# Designing a minibinder for an acyl-CoA thioesterase

A glycine near the start of a helix leaves its backbone open at the centre of this site on an acyl-CoA thioesterase from Pseudomonadota. Around it lie a loop bearing proline and phenylalanine, and a stretch of strand rich in valine.

Target sequence: MSAVEQDGLDSFPRDRQPTVRILAMPAHTNPSGKIFGGWIMAQMDVAGGIVALEYAGGPVVTVAVTSMKFHRPVNVGDLVSCFARIQKVGSTSITVKVEVFAQRAHDGTLQSAKVTEAVIVYVAVNSDGAPRKLPEREPDFGQYW

The binder has 73 residues and faces the site with four strands and nearby loops.

Starting binder: MKILKEQLSDNDSLLAIFDDNGQLVMFVDLFIERHPDGSETKHIKLIPGNYSQEEAEEFYRENRDEIEEALGL

A model of the two together, with the target as the first chain:
């Protein structure tokens, strides 16, 4: 057993790539020096949108955030990784779970922690912006995490 | 318009705002800075979703009363 498993820190997915990986920069801080929660949600929306777009084979729009949970603040210099996976697919909708981890250096290693998670709903759209029906075949969610 | 609110701390609030077509307009952060003299400065940051920055700002101005009520202002 290693120290990296304490307090949920070792839940970082090491067997797959994040959909979004980005360094938290000073431009995204509130006056206390912490990263704005809205900026983190925007990265999560990008990550979920990528997965939904690839599944849909075309454009999607964000229509709901059914939960938002902020566990820990994000600091400048944190390496932010968003992992997105499809939870379910409806007639036109794609529900995506997004989990966000922050990594920061400590004694020559990167320590990681889950900082945010959300469930975001996307709808596939036509070029006119109207909802588009998704294929009825059984999806293989394994391709999308 | 539909608004989802999350209170991150006693001085840090977040909204997700959706338009009448159900599309995500933006996230709105409110941070209240409290000064030693007892005064407060309210910091509002708009982080666009499906809208451009300019469109999100216009949406905020057009809906200021309702958005600021949701923020507790």
């Amino acid at each position: 057993m290693s120290a990296v498993e304490q307090d949920g820190l070792d839940s970082f997915p090491r067997d797959r790539q994040p959909t979004v990986r980005i360094l938290a920069m000073p431009a995204h801080t509130n006056p206390s020096g912490k990263i704005f929660g809205g900026w983190i949600m925007a990265q999560m929306d990008v990550a979920g949108g990528i997965v939904a777009l690839e599944y849909a084979g075309g454009p999607v729009v964000t229509v709901a955030v059914t939960s938002m949970k902020f566990h820990r603040p994000v600091n400048v210099g944190d390496l932010v990784s968003c992992f997105a996976r499809i939870q379910k697919v409806g007639s036109t909708s794609i529900t995506v779970k997004v989990e966000v981890f922050a990594q920061r250096a400590h004694d020559g290693t990167l320590q990681s922690a889950k900082v945010t998670e959300a469930v975001i709903v996307y709808v596939a759209v036509n070029s006119d912006g109207a909802p588009r029906k998704l294929p009825e075949r059984e999806p293989d969610f394994g391709q999308y995490w | 318009m539909k608004i989802l609110k999350e209170q991150l701390s006693d001085n840090d609030s977040l909204l997700a705002i959706f338009d009448d077509n159900g599309q995500l307009v933006m996230f709105v952060d409110l941070f209240i800075e409290r000064h030693p003299d007892g005064s407060e400065t309210k910091h509002i940051k708009l982080i666009p979703g499906n809208y451009s920055q300019e469109e999100a700002e216009e949406f905020y101005r057009e809906n200021r009363d309702e958005i600021e009520e949701a923020l507790g202002l």

All structures here are predicted, and each verdict on binding is computed from them rather than measured. Every variant is made from, and compared with, the best design so far, called the parent. All changes are in the binder, and target residues are always identified as such.

## The target loop around Asn30 and Phe36

What does F31Y+K45R do, given that binder Phe31 rests against target Asn30, Pro31 and Ser32, and binder Lys45 against target Phe36?

Result: The modelled interface improves, and this variant becomes the parent. Tyr31 trades target Ser32 for Phe36, which Arg45 also touches, and binder Asn50 gains a hydrogen bond to the backbone of target Thr62. Fuller packing around the target's aromatic ring may help, but neither change can be credited alone.

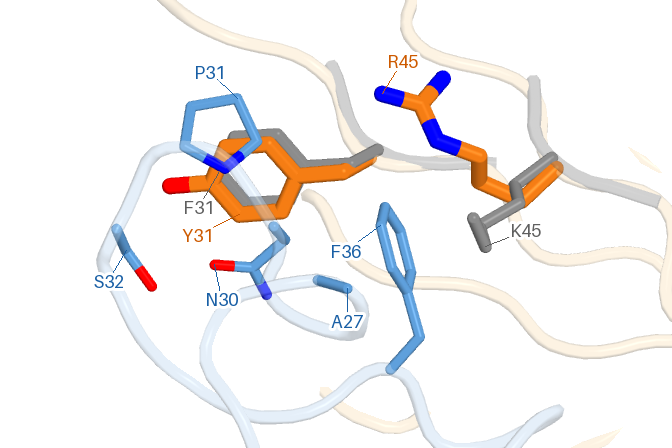
F31Y+K45R, with old side chains in gray, new ones in orange, and target residues including Asn30, Pro31 and Phe36 in blue. These views use one predicted model apiece and draw its polar contacts as dashes; only those that persist from model to model count as bonds in the text.

Binder Asp12, on the second strand, only grazes target Asn30. How does D12P fare?

Result: The modelled interface deteriorates sharply, and the binder has no reliable placement. Proline may distort the strand, or the aspartate may matter more than its faint contact suggests.

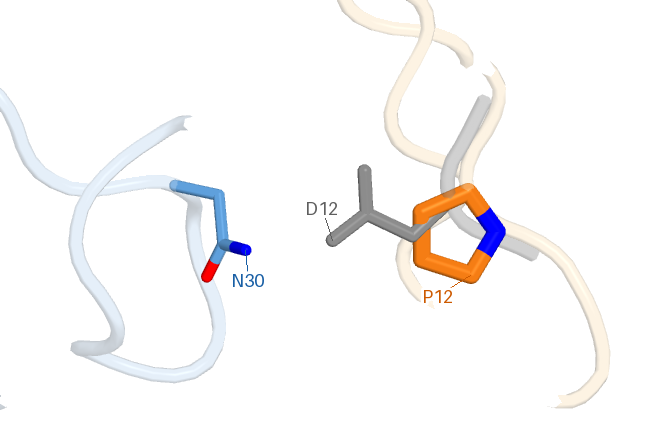
D12P beside target Asn30, overlaid on the parent's pose.

## The target strand around Thr62

What follows from G22K+N50S? In the binder's loops, Gly22 brushes target Thr62 and Val63, while Asn50 touches target Val61 and bonds to the Thr62 backbone.

Result: A large deterioration leaves the model without a dependable binding position. The loop may need glycine's flexibility, or the asparagine's hydrogen bond may be missed; the pair cannot separate these explanations.

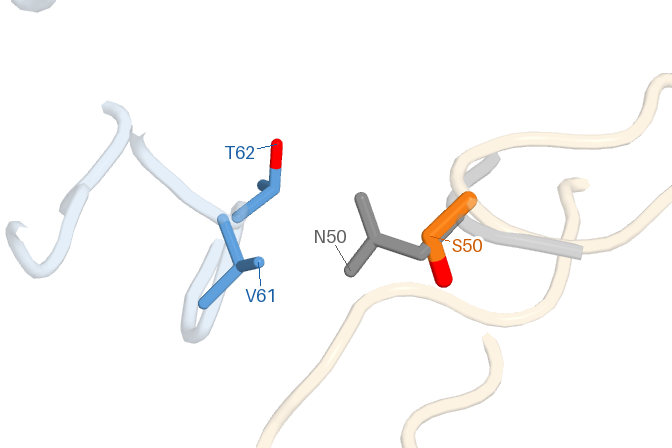
N50S near target Val61 and Thr62, overlaid on the parent's pose.

Binder Gln23 lies against target Val61. What happens with Q23S?

Result: The modelled interface deteriorates. Ser23 loses that contact and only skims target Thr62, though the lost contact need not be the cause.

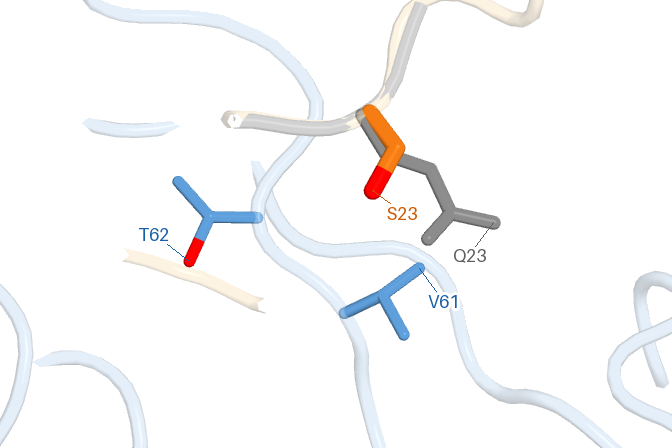
Q23S with target Val61 and Thr62.

## The target patch around Phe70

How does L14Q fare, where binder Leu14 reaches from the second strand to target Gly37, Met68 and Phe70?

Result: The predicted interface deteriorates severely, and no trustworthy pose emerges. A polar amide probably suits this greasy patch poorly.

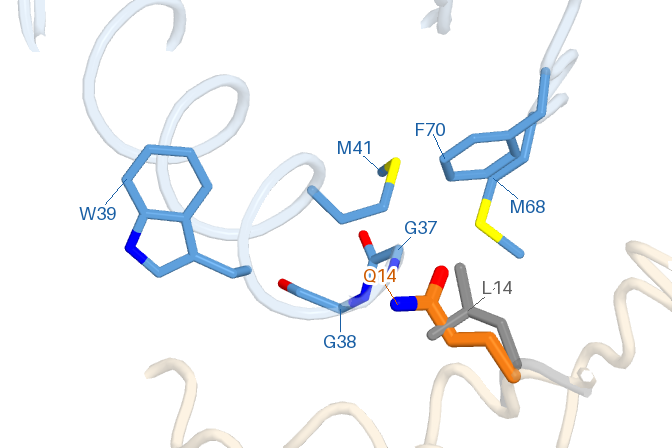
L14Q overlaid on the parent's pose, near target Gly37, Met68 and Phe70.

## Back at target Val61

Binder Gln23 and Asn50 both touch target Val61, and the asparagine also bonds to target Thr62. What does Q23T+N50S bring?

Result: In the model, the interface deteriorates greatly. Thr23 just grazes target Thr62, and Ser50 makes no lasting contact. Both variants containing N50S fare badly, which suggests a role for the asparagine without isolating it.

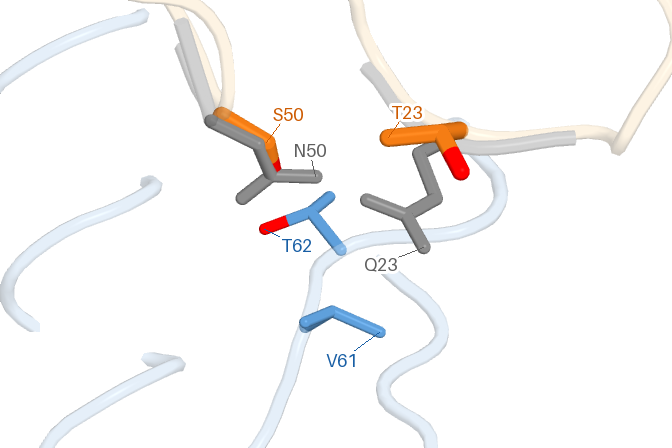
Q23T+N50S with target Val61 and Thr62.

## Target Phe36 and the start of the helix

Binder Asp29, on the third strand, contacts target Phe36 and hydrogen-bonds to the backbone of target Gly38. What is the effect of D29V?

Result: The modelled interface deteriorates heavily, with the binder's position left uncertain. Backbone NH groups at the start of a helix are natural partners for a carboxylate, and valine's inability to bond with them is the likely cost.

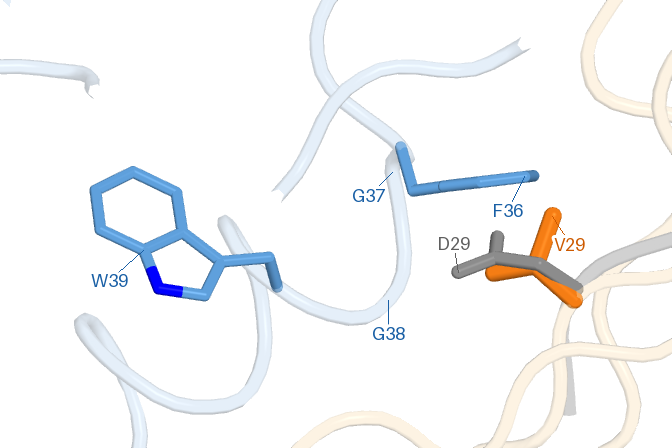
D29V overlaid on the parent's pose, near target Phe36, Gly37 and Gly38.

What about R45P, at the fourth-strand arginine that leans on target Phe36?

Result: There is a steep deterioration in the modelled interface, and no convincing placement. Proline lacks both arginine's reach and a backbone NH, so it may disturb the binder's sheet as well as the contact.

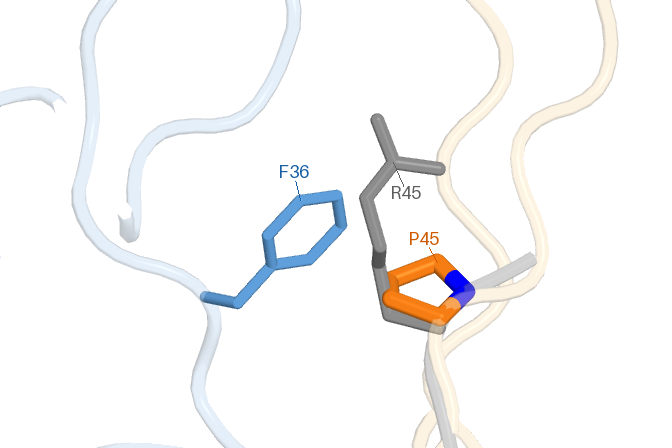
R45P beside target Phe36, overlaid on the parent's pose.

## Along the target strand from Thr62 to Val65

Binder Phe18, on the second strand, covers target Val63, Ala64 and Val65. How does F18M compare?

Result: The modelled interface deteriorates markedly. Met18 finds no stable contact and the binder shifts, separating its Gln23 from target Val61 and its Tyr31 from target Phe36. A flat, rigid ring seems to seat the binder in a way that flexible methionine does not.

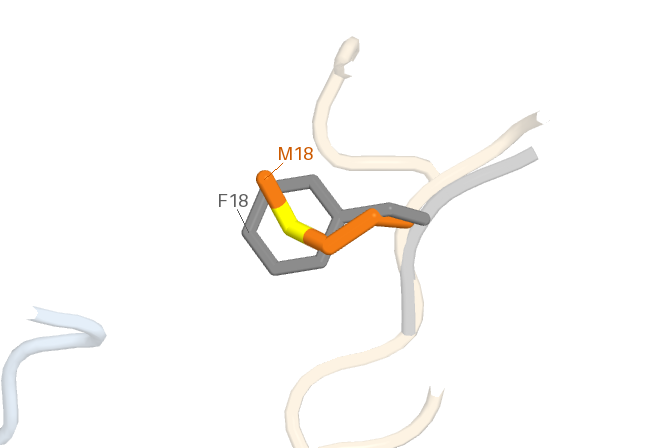
F18M, with the parent laid onto the variant's pose.

Binder Leu24, in a loop, meets target Thr62 through both packing and a backbone-to-backbone hydrogen bond. What does L24Q do?

Result: The interface deteriorates badly in the prediction, which cannot place the binder with confidence. Glutamine has the same backbone, so leucine's nonpolar side chain may be what holds the loop in position to bond.

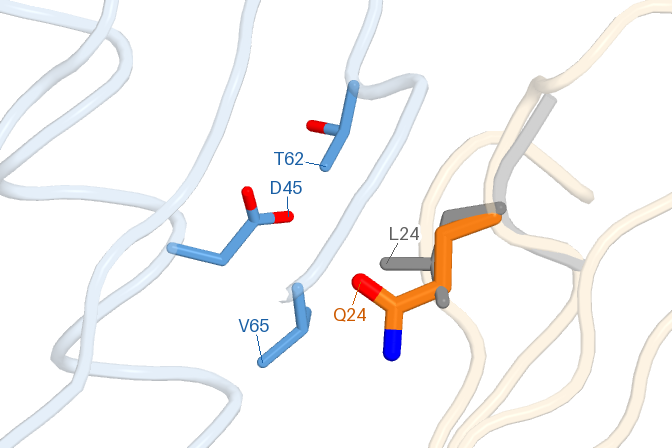
L24Q overlaid on the parent's pose, near target Asp45, Thr62 and Val65.

## The target's Asn30 loop and the neighbouring patch

What comes of Y31N, given that binder Tyr31 contacts target Asn30, Pro31 and Phe36?

Result: The modelled interface deteriorates. Yet Asn31 keeps these partners, and new hydrogen bonds link binder Asp12 to target Asn30 and binder Arg45 to the backbone of target Ala27. The contacts do not explain the decline, though the ring's broader surface may matter.

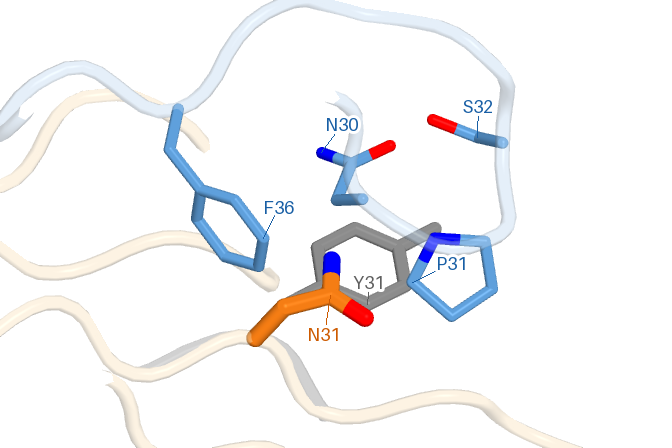
Y31N with target Asn30, Pro31, Ser32 and Phe36.

In the parent, binder Asp12 still makes only glancing contact with target Asn30. How does D12H turn out?

Result: The computed interface deteriorates sharply and has no reliable pose. Proline's backbone constraints cannot account for both losses here, so aspartate's charge or local shape may be important.

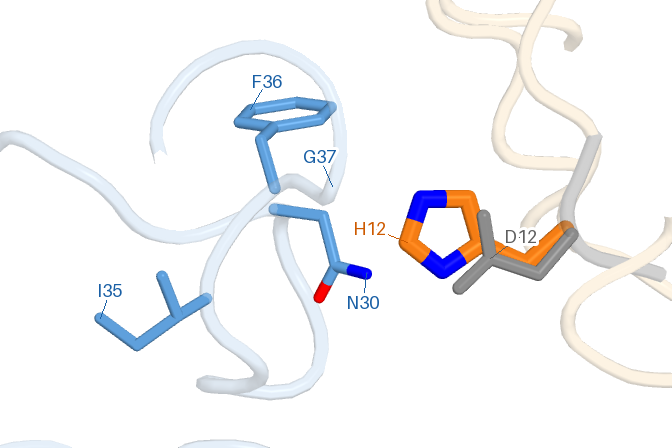
D12H with target Asn30, Ile35, Phe36 and Gly37.

What does L14S do at the leucine that touches target Gly37, Met68 and Phe70?

Result: A large deterioration of the modelled interface follows. Ser14 touches target Met41 instead. Binder Phe27 gains target Asp45, binder Ile47 gains target Trp39, and binder Arg45 bonds to the target's Ala27 backbone, but these do not compensate. As with glutamine, losing hydrophobic packing is the likely problem.

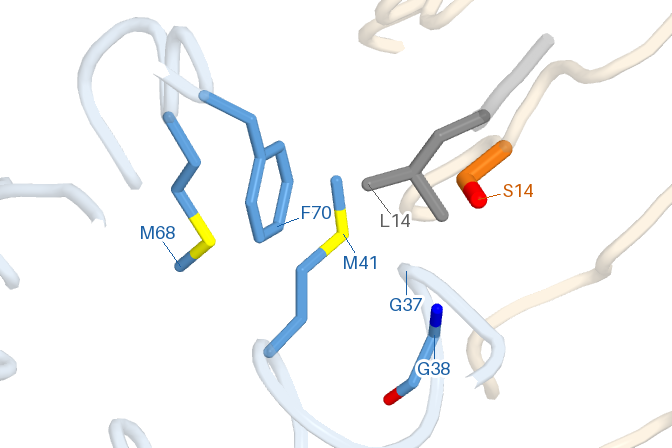
L14S with target Gly37, Met41, Met68 and Phe70.

Binder Tyr31 covers target Asn30 and Pro31, and shares target Phe36 with binder Arg45. What about Y31N+R45W?

Result: The modelled interface deteriorates severely, leaving no credible arrangement. Y31N is unfavorable alone, and a bulky, uncharged tryptophan probably adds to the damage.

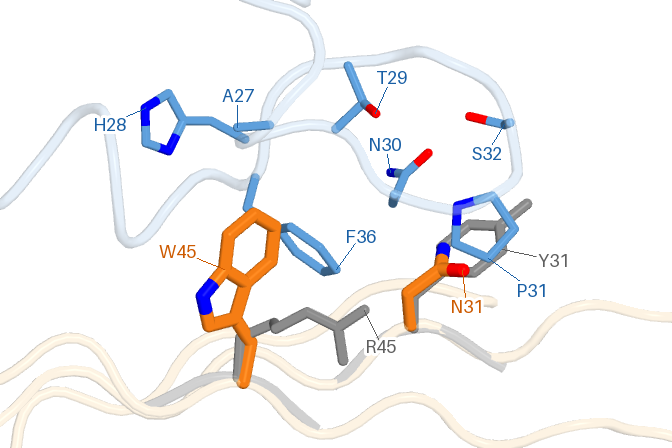
Y31N+R45W overlaid on the parent's pose, near target Asn30, Pro31 and Phe36.

## The rim at target Val61

What happens when Q23I replaces the glutamine resting on target Val61?

Result: The modelled interface holds about steady, and the parent stays. Ile23 merely brushes target Thr62, just as serine does, so losing target Val61 cannot by itself explain Q23S. Side-chain size may count for more.

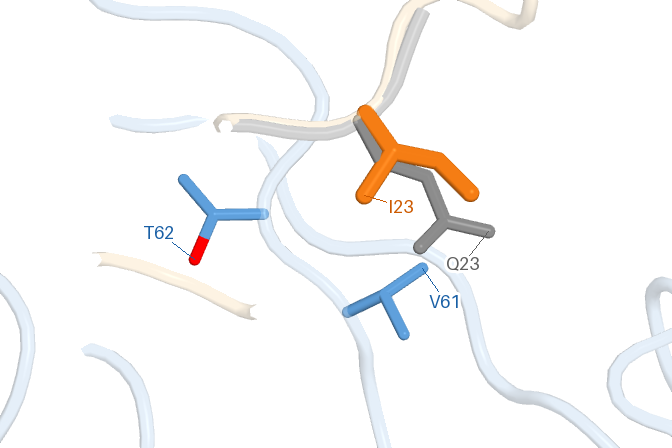
Q23I with target Val61 and Thr62.

## The target helix at Gly38

Binder Ile47, on the fourth strand, sits against target Gly38. What does I47T bring?

Result: The modelled interface improves, and the change is carried forward. Thr47 keeps the contact, and binder Phe27 now shares it. Binder Arg45 bonds to the backbone of target Ala27, while binder Tyr31 loses target Phe36. Threonine, smaller but still branched in a way that suits strands, may let the sheet settle against the helix.

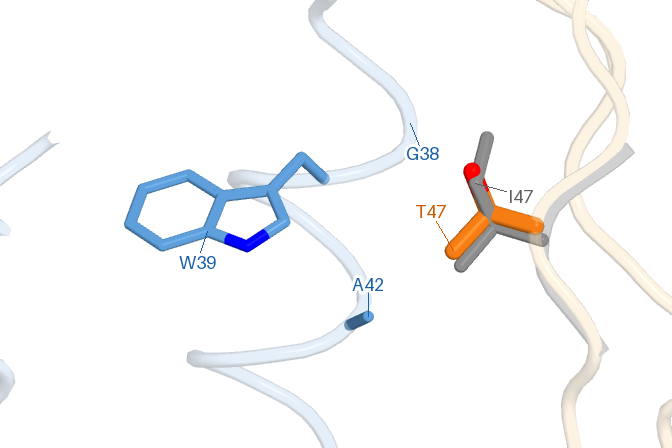
I47T with target Gly38, Trp39 and Ala42.

## The target surface at Met68

How does E6W fare, where binder Glu6 on the first strand touches target Met68?

Result: The predicted interface improves, making this the parent. Trp6 spans target Val65 and Met68, and binder Phe27 gains target Ala42. Binder Leu4 and Leu14 lose target Met68, and Leu14 also loses target Phe70. A broad indole ring probably matches this nonpolar surface better than a carboxylate.

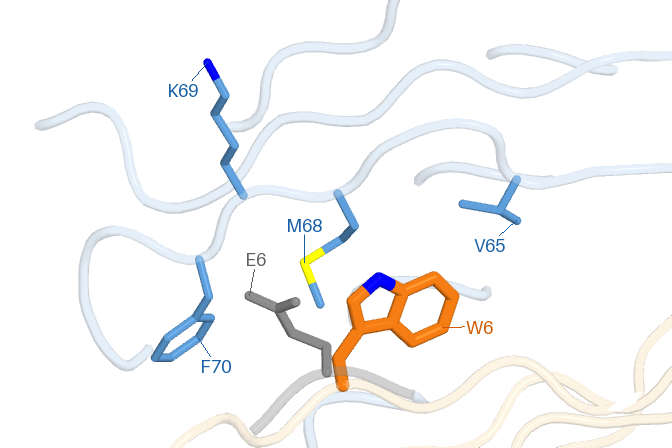
E6W with target Val65, Met68, Lys69 and Phe70.

## The margins of the interface

Binder Ser39, on the fourth strand, has no persistent contact with the target. What does S39T do?

Result: The modelled interface is essentially unchanged, and the parent is kept. Thr39 also stays clear of the target, and binder Leu14 regains target Phe70 without evident benefit.

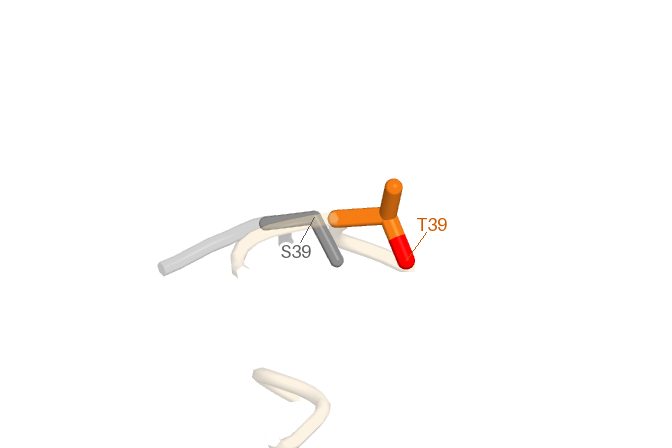
Close-up of S39T on the binder.

What is the effect of L24N, at the leucine that lies against target Thr62 and pairs with its backbone?

Result: The modelled interface deteriorates greatly. Asn24 loses the backbone bond and only grazes target Asp45 and Thr62. Both amides fare poorly here, supporting the idea that a hydrophobic side chain positions this loop.

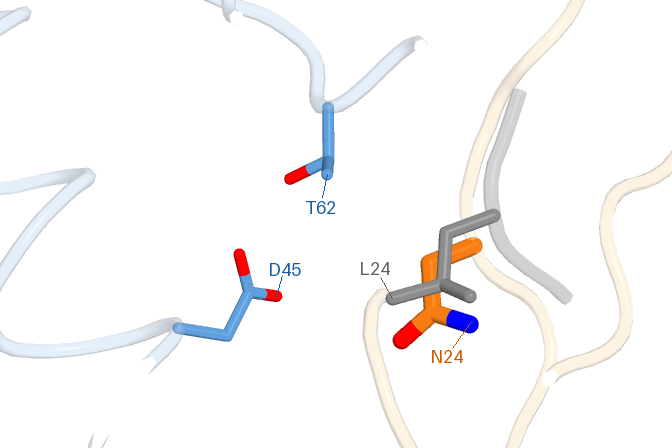
L24N with target Asp45 and Thr62.

## The interface as a whole

The best design carries E6W+F31Y+K45R+I47T. Its interface is predicted with confidence and is greatly improved over the start.

Final binder: MKILKWQLSDNDSLLAIFDDNGQLVMFVDLYIERHPDGSETKHIRLTPGNYSQEEAEEFYRENRDEIEEALGL

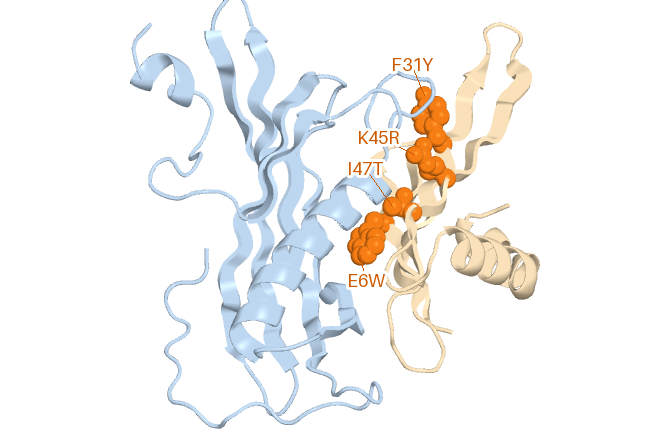
The final complex, with the target pale blue, the binder pale orange and the side chains that differ from the start as orange spheres.

At the target helix, the predictions favor binder Asp29, which bonds to the backbone of target Gly37 and Gly38, and the smaller threonine over isoleucine at binder position 47. Binder Phe27 covers target Gly38, Met41 and Ala42, although no variant tests it.

At the target loop, they favor binder Tyr31 and Arg45 together. The ring lies on target Asn30 and Pro31, while the arginine reaches target Phe36 and the Ala27 backbone.

Across the target's strand and the adjoining nonpolar patch, they favor aromatic rings at binder positions 6 and 18 and leucines at 14 and 24, with Leu24 pairing its backbone with target Thr62. Binder position 23 accepts glutamine or isoleucine, and 39 accepts serine or threonine.

In the binder, the models argue against polar residues at 14 or 24, methionine at 18, serine at 23, valine at 29, asparagine at 31, proline at 45, and proline or histidine at 12. They also counsel caution with G22K, Q23T, R45W and N50S, which appear only in unfavorable pairs.